# Mutating a nanobody against a helix-turn-helix protein

Target, a bacterial helix-turn-helix domain-containing protein (possibly one domain of it): MQAQEQLYTVKEVAEILKTGVNYVYKLKNAGLLRFLVIGRLKCRKSELERFLSEYEGYDITDPFNIKPIDKEGTYETEENAHNN

Starting nanobody and first reference, numbered sequentially: QVQLVESGGGLVQAGGSLRLSCAASGFISSTNPMHWYRQAPGKEREWVAAIPSGNGPTHYADSVKGRFTISRDNAKNTVYLQMNSLKPEDTAVYYCNVRAKYYDGRRTRYWGQGTQVTVSS

Predicted starting complex, target first:
């Protein structure tokens, strides 16, 4: 099975994220979501997937001031790594 | 087996600086998001800073922004927290933390045992 790389415009990223274009520019400007310049801005599908995976569990409503949203015992387990 | 060992804590006067270290083993720190948390006496543990995998931007709680810097030395598999302009309110046990992803979709947060930082006025 071959991986398929795709390029999205800013508008397409906004549609996929179900948000506005201005928010996507904020993600870019905050450095959370990376773009290529091929005439206009393009985001690789693999980069969008990396962003979603990396920032799961954070409130990123303000990309310049993120905060964790899931701290203890909700969907994650905890381990002491000093006694491993 | 995952291990995280914090060091570098101590007693410092207000306005001073400390650098905390979090030595990681059993995983590669540069491919995992890593965090600093702290817990003051009688308070809940609070998030302080995050360094994502790769070359992404670092993130900070409002209370430390501009004073603290998280960084990573990949050759030493170690994460640092440079703490400048320290205040008595920064007094806490500081913990580093990594979120490991398992194939079954579960995520586990691994914690070190912490290092004490005490800031006197």

All structures and outcomes here are computed predictions, untested by experiment.

## Step 1

Do p.Arg99His and p.Tyr110His, both in CDR3, sacrifice binding strength?

Yes, predicted strength is sacrificed. In the reference, Arg99 hydrogen-bonds to the target's Glu56 backbone, and Tyr110 rests against target Glu79. The variant cannot be placed reliably; the shorter histidines may fail to reach these partners.

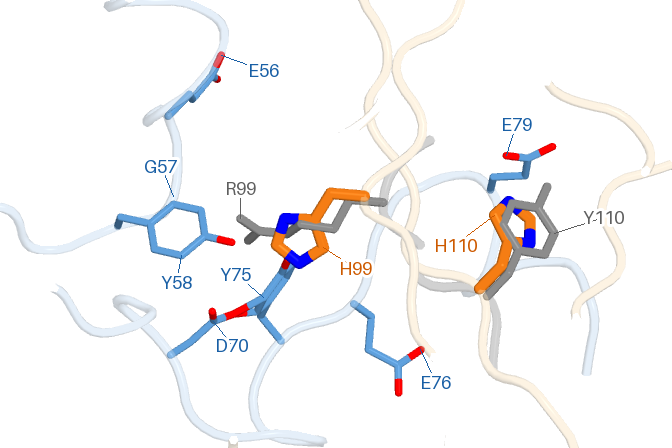
Mutations p.Arg99His and p.Tyr110His, old side chains gray and new orange, with target residues including Glu56 and Glu79 in blue. These views use one predicted model apiece and draw its polar contacts as dashes; a bond that most other predictions lack is treated as absent in the text.

## Step 2

Do p.Pro33Ala in CDR1 and p.Thr108Asn in CDR3 weaken the interaction?

Yes, the modelled interaction weakens. Pro33 only grazes target Glu54, as Thr108 does target Thr77 and Glu79. With no dependable pose for the variant, these faint contacts leave the loss unexplained.

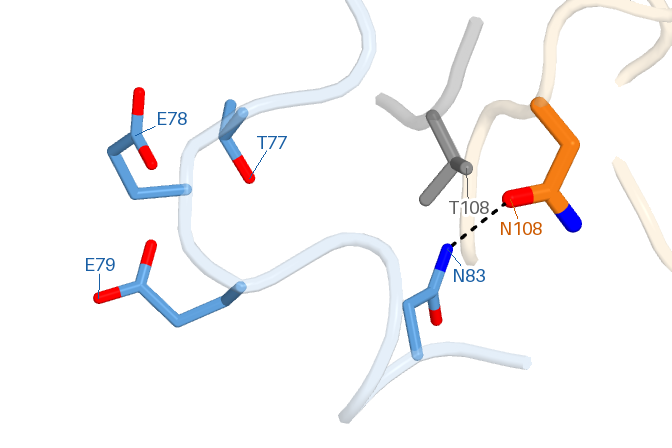
Mutation p.Thr108Asn with target Thr77, Glu78 and Glu79.

## Step 3

Consider p.Pro52Arg in CDR2 with p.Tyr110Lys in CDR3. Do they raise, lower or preserve binding?

They roughly preserve predicted binding, and the reference stays. Where Pro52 leaned on target Glu54, arginine forms a salt bridge and also reaches target Tyr55 and Tyr58. Position 110 moves from target Glu79 to Glu78. The pose shifts and binder Ser53 loses its hydrogen bonds to target Glu54, perhaps offsetting the gains.

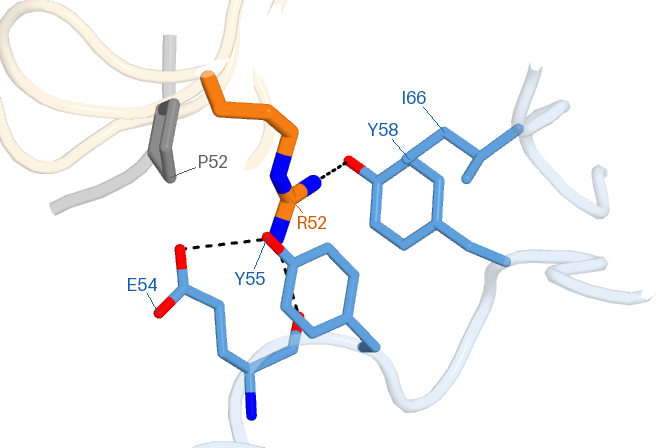
Mutation p.Pro52Arg with target Glu54, Tyr55 and Tyr58.

## Step 4

Suppose p.Lys101Ser and p.Thr108Arg were present in CDR3. Would this become a poorer binder?

Yes, a poorer one is predicted, with no trustworthy pose. Lys101 had only brushed target Ser53, and Thr108 target Thr77 and Glu79, so the contacts offer no clear cause.

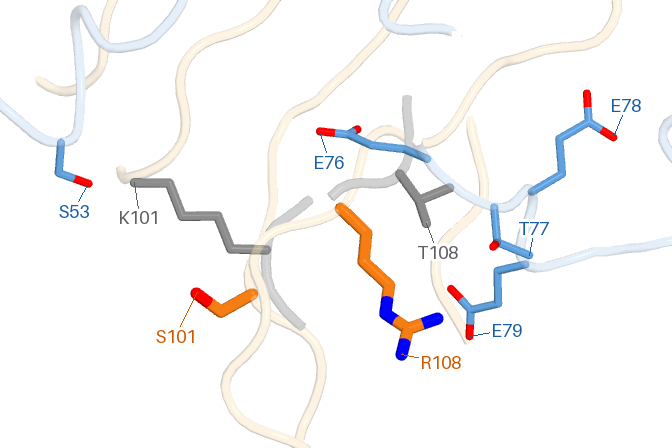
Mutations p.Lys101Ser and p.Thr108Arg with target Ser53, Thr77 and Glu79.

## Step 5

Would p.Thr108Val and p.Arg109Gln in CDR3 hurt how this binder sticks?

No, they are predicted to help, and this variant becomes the reference. Val108 settles against target Glu78, replacing threonine's glancing contacts. Arg109 had bonded to the target's Lys71 backbone; Gln109 instead hydrogen-bonds to target Tyr75 and Thr77 and pairs its backbone with target Glu76 and Glu78. As the pose shifts, binder Tyr37 gains a hydrogen bond to target Asp70. Valine favors extended backbones and may support this strand-like pairing, but neither mutation can be credited alone.

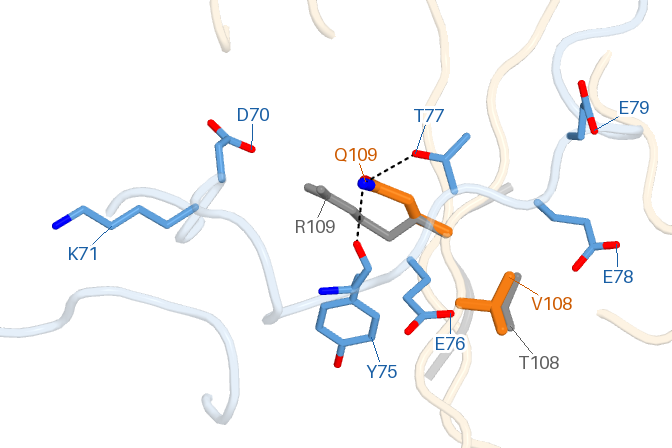
Mutations p.Thr108Val and p.Arg109Gln with target Lys71 and Tyr75 through Glu79.

## Step 6

Do p.Arg107Phe and p.Val108His in CDR3 sacrifice binding strength?

Yes, computed strength falls. Arg107 formed a salt bridge with target Glu56, lay against target Tyr75 and paired backbones with target Glu76. In the shifted pose, Phe107 merely skims target Ser53, and position 108 leaves target Glu78 for His82. Losing a positive charge beside this acidic surface may unmoor the loop.

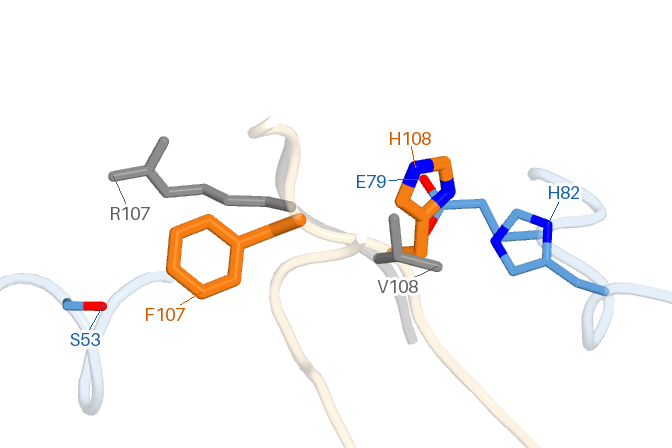
Mutations p.Arg107Phe and p.Val108His with target Ser53, Glu79 and His82, the old binder laid onto the new pose.

## Step 7

Do p.His59Tyr in CDR2 and p.Lys101Ala in CDR3 weaken the interaction?

Yes, it is predicted to weaken. Tyr59 keeps histidine's hydrogen bond to target Tyr55 and its packing against target Tyr55 and Ile66. Ala101, however, loses lysine's salt bridge to target Glu56, a plausible cause that this pair cannot isolate.

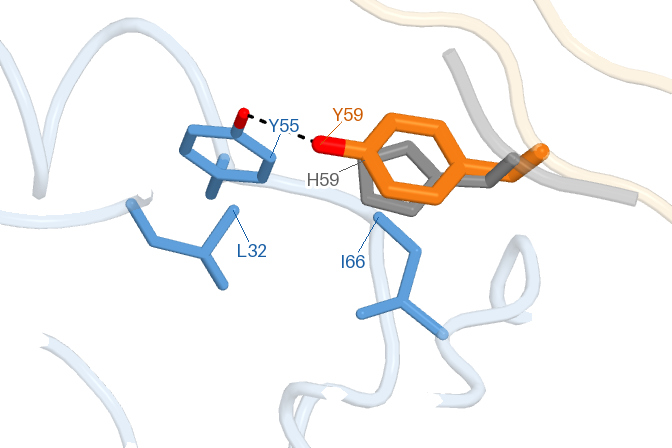
Mutation p.His59Tyr with target Leu32, Tyr55 and Ile66.

## Step 8

Consider p.His59Thr in CDR2 with p.Arg99Tyr in CDR3. Do they raise, lower or preserve binding?

They lower predicted binding sharply, leaving no reliable pose. In the reference, Arg99 forms a salt bridge with target Asp70 and bonds to the target backbone at Gly57 and Ile69. Tyrosine lacks its charge, while Thr59 may be too short to reach target Tyr55 as histidine does.

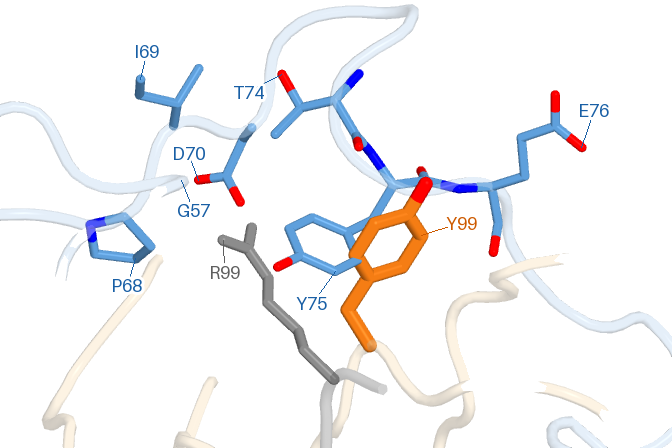
Mutation p.Arg99Tyr laid onto the earlier pose, with target Gly57, Ile69, Asp70 and Tyr75.

## Step 9

Suppose p.Pro33Leu and p.His35Phe were present in CDR1. Would this become a poorer binder?

Yes, it is expected to. Leu33 meets target Tyr58 more fully than proline did, and Phe35 retains packing against target Tyr58 and Pro68. But phenylalanine cannot make histidine's hydrogen bond to that tyrosine, and binder His59 loses its bond to target Tyr55. Nonpolar contact seems a poor substitute.

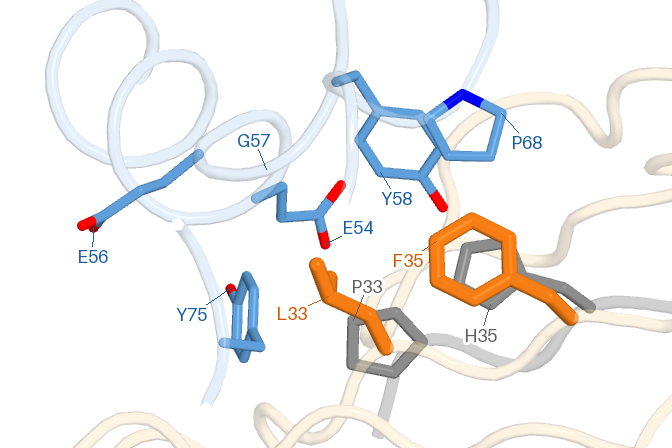
Mutations p.Pro33Leu and p.His35Phe with target Tyr58 and Pro68.

## Step 10

Would p.Arg99Gln and p.Val108Trp in CDR3 hurt how this binder sticks?

Yes, they are predicted to hurt badly, and no convincing pose emerges. Neutral glutamine cannot keep arginine's salt bridge to target Asp70, and tryptophan may crowd the place where valine meets target Glu78.

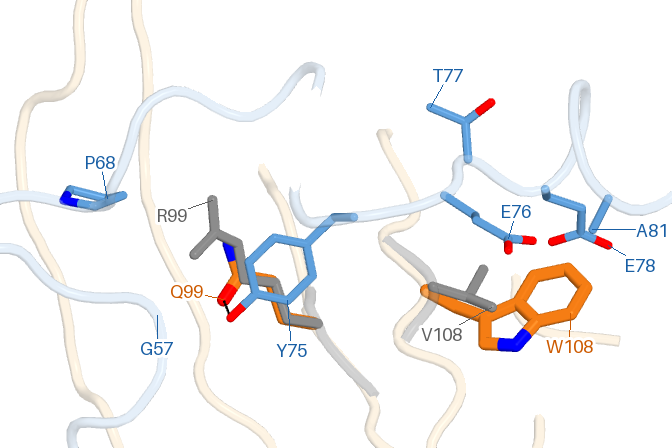
Mutations p.Arg99Gln and p.Val108Trp with target Gly57, Tyr75 and Glu78.

## Step 11

Do p.Pro33Trp in CDR1 and p.Arg99Lys in CDR3 sacrifice binding strength?

No, predicted strength improves, making this the new reference. Pro33 scarcely reached target Tyr58; Trp33 spreads across target Glu54, Tyr55, Tyr58 and Ile66 and hydrogen-bonds to that glutamate's backbone. Lys99 gives up arginine's bonds to the target backbone but keeps the salt bridge to target Asp70 and contact with target Tyr75. The broad indole probably suits this aromatic patch, although the two mutations are not tested separately.

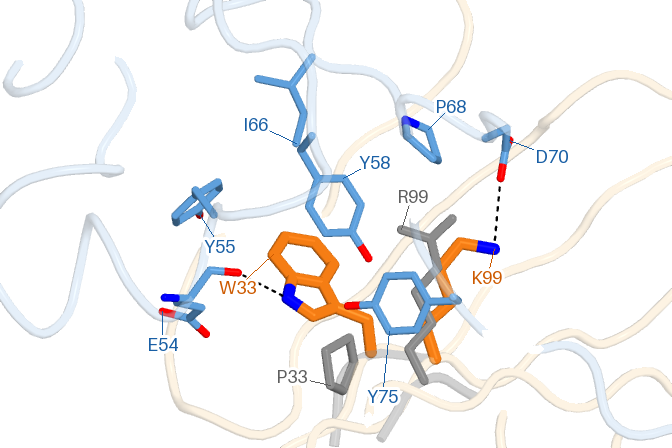
Mutations p.Pro33Trp and p.Arg99Lys with target Glu54, Tyr55, Tyr58, Ile66 and Asp70.

## Step 12

Do p.Trp33Tyr in CDR1 and p.Val108Ile in CDR3 weaken the interaction?

Yes, the modelled interaction weakens greatly. Ile108 touches target Glu78 as valine did. Tyr33 still covers target Tyr55, Tyr58 and Ile66, but loses tryptophan's packing and hydrogen bond with target Glu54. Binder His59 also loses its bond to target Tyr55. An aromatic ring alone appears insufficient.

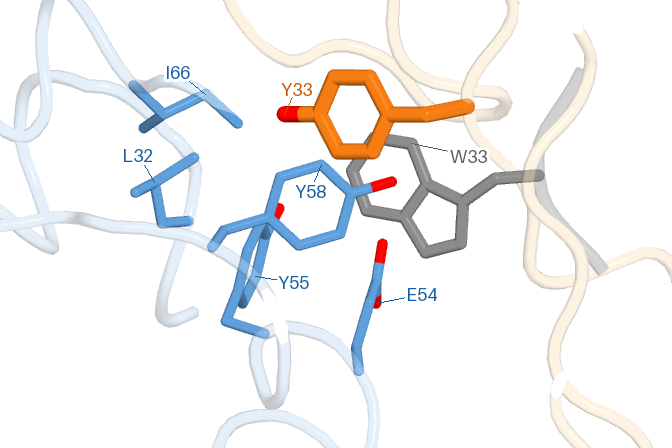
Mutation p.Trp33Tyr with target Glu54, Tyr55, Tyr58 and Ile66.

## Step 13

Consider p.His59Arg in CDR2 with p.Lys101Arg in CDR3. Do they raise, lower or preserve binding?

They lower computed binding steeply, and the pose is uncertain. His59 had hydrogen-bonded to target Tyr55 and nestled against target Ile66, a site that may not suit long, charged arginine. Lys101 has only light contact with target Ser53 and Glu56 in this reference.

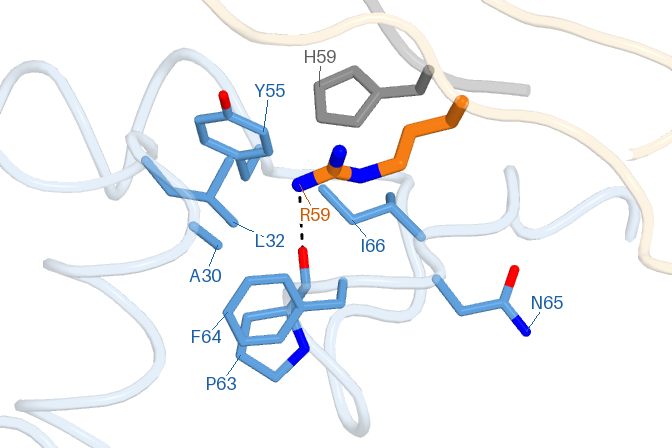
Mutation p.His59Arg with target Leu32, Tyr55 and Ile66.

## Step 14

Suppose p.Pro52Arg in CDR2 and p.Ala100Ser in CDR3 were present. Would this become a poorer binder?

Yes, a much poorer one is predicted. Position 100 hardly touches target Tyr75 either way. Arg52 trades proline's packing against target Glu54 for a salt bridge, as in step 3, but now sits near positively charged target Arg50. Binder Trp33 also loses its packing against target Glu54. Repulsion and competition with tryptophan may explain the different result.

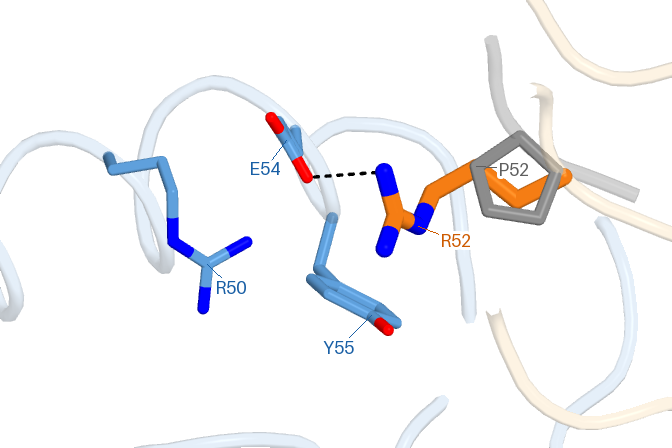
Mutation p.Pro52Arg with target Arg50, Glu54 and Tyr55.

## Step 15

Would p.Lys99His and p.Ala100Met in CDR3 hurt how this binder sticks?

Yes, they are expected to hurt severely. Met100, like alanine, only grazes target Tyr75. His99 keeps lysine's contact with that tyrosine and hydrogen-bonds to target Tyr58, but forfeits the salt bridge to target Asp70. Mostly neutral histidine probably serves that carboxylate poorly.

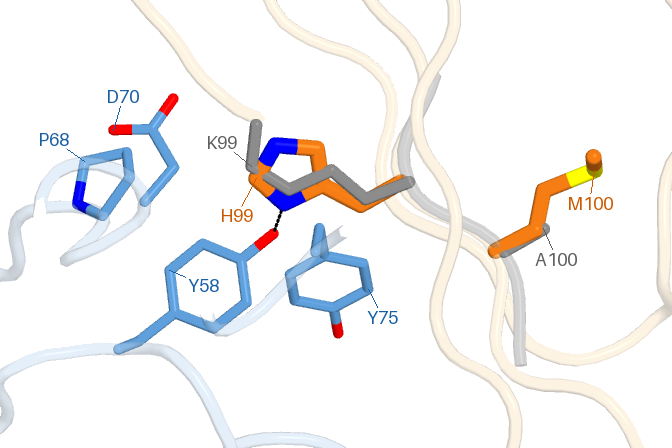
Mutations p.Lys99His and p.Ala100Met with target Tyr58, Asp70 and Tyr75.

## Step 16

Do p.Trp33His in CDR1 and p.Tyr110Gly in CDR3 sacrifice binding strength?

Yes, much predicted strength is lost. His33 keeps the bond to the target's Glu54 backbone and adds one to target Tyr58, but no longer covers target Tyr55 or Ile66. Gly110 loses most of tyrosine's contact with target Glu78. Reduced packing at either site could be responsible.

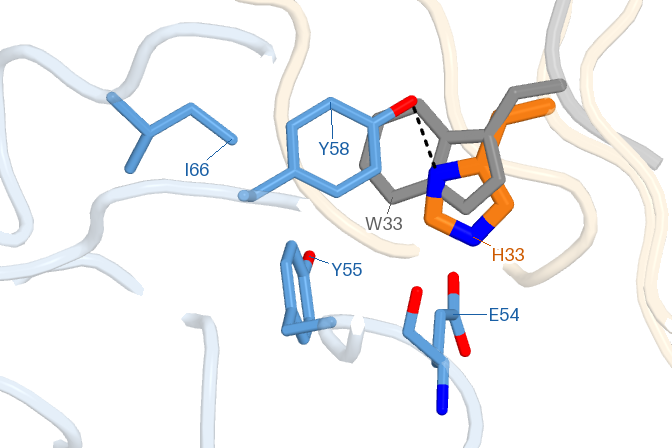
Mutation p.Trp33His with target Glu54, Tyr55, Tyr58 and Ile66.

## What this target wants

The best design comes from step 11 and carries p.Pro33Trp, p.Arg99Lys, p.Thr108Val and p.Arg109Gln. It is predicted to bind far better than the start, with moderate confidence in its interface.

Its sequence: QVQLVESGGGLVQAGGSLRLSCAASGFISSTNWMHWYRQAPGKEREWVAAIPSGNGPTHYADSVKGRFTISRDNAKNTVYLQMNSLKPEDTAVYYCNVKAKYYDGRRVQYWGQGTQVTVSS

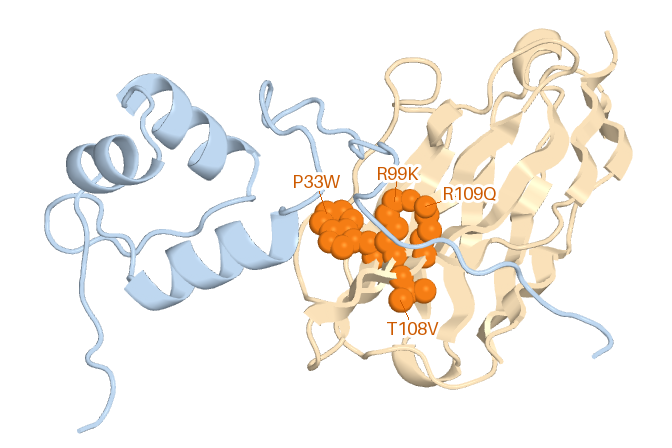
The final complex, target pale blue and binder pale orange, with side chains that differ from the start as orange spheres.

Because mutations come in pairs, preferences at single positions are inferences. Around target Glu54, Tyr55, Tyr58 and Ile66, the predictions favor binder Trp33, which combines broad packing with a hydrogen bond, supported by binder His35 and His59 bonding to the tyrosines. In CDR3, they favor a positive side chain at 99 facing target Asp70, and Arg107 facing target Glu56. Compact Val108, polar Gln109 and aromatic Tyr110 line the target from Tyr75 to Glu78, where the backbones pair.

The predictions argue against neutral residues at binder position 99, smaller rings at 33, more bulk at 108, and arginine at 52 alongside Trp33. They also discourage replacing binder His35, His59, Lys101 or Arg107, or disturbing the bond from His59 to target Tyr55, which disappears in several poorer variants.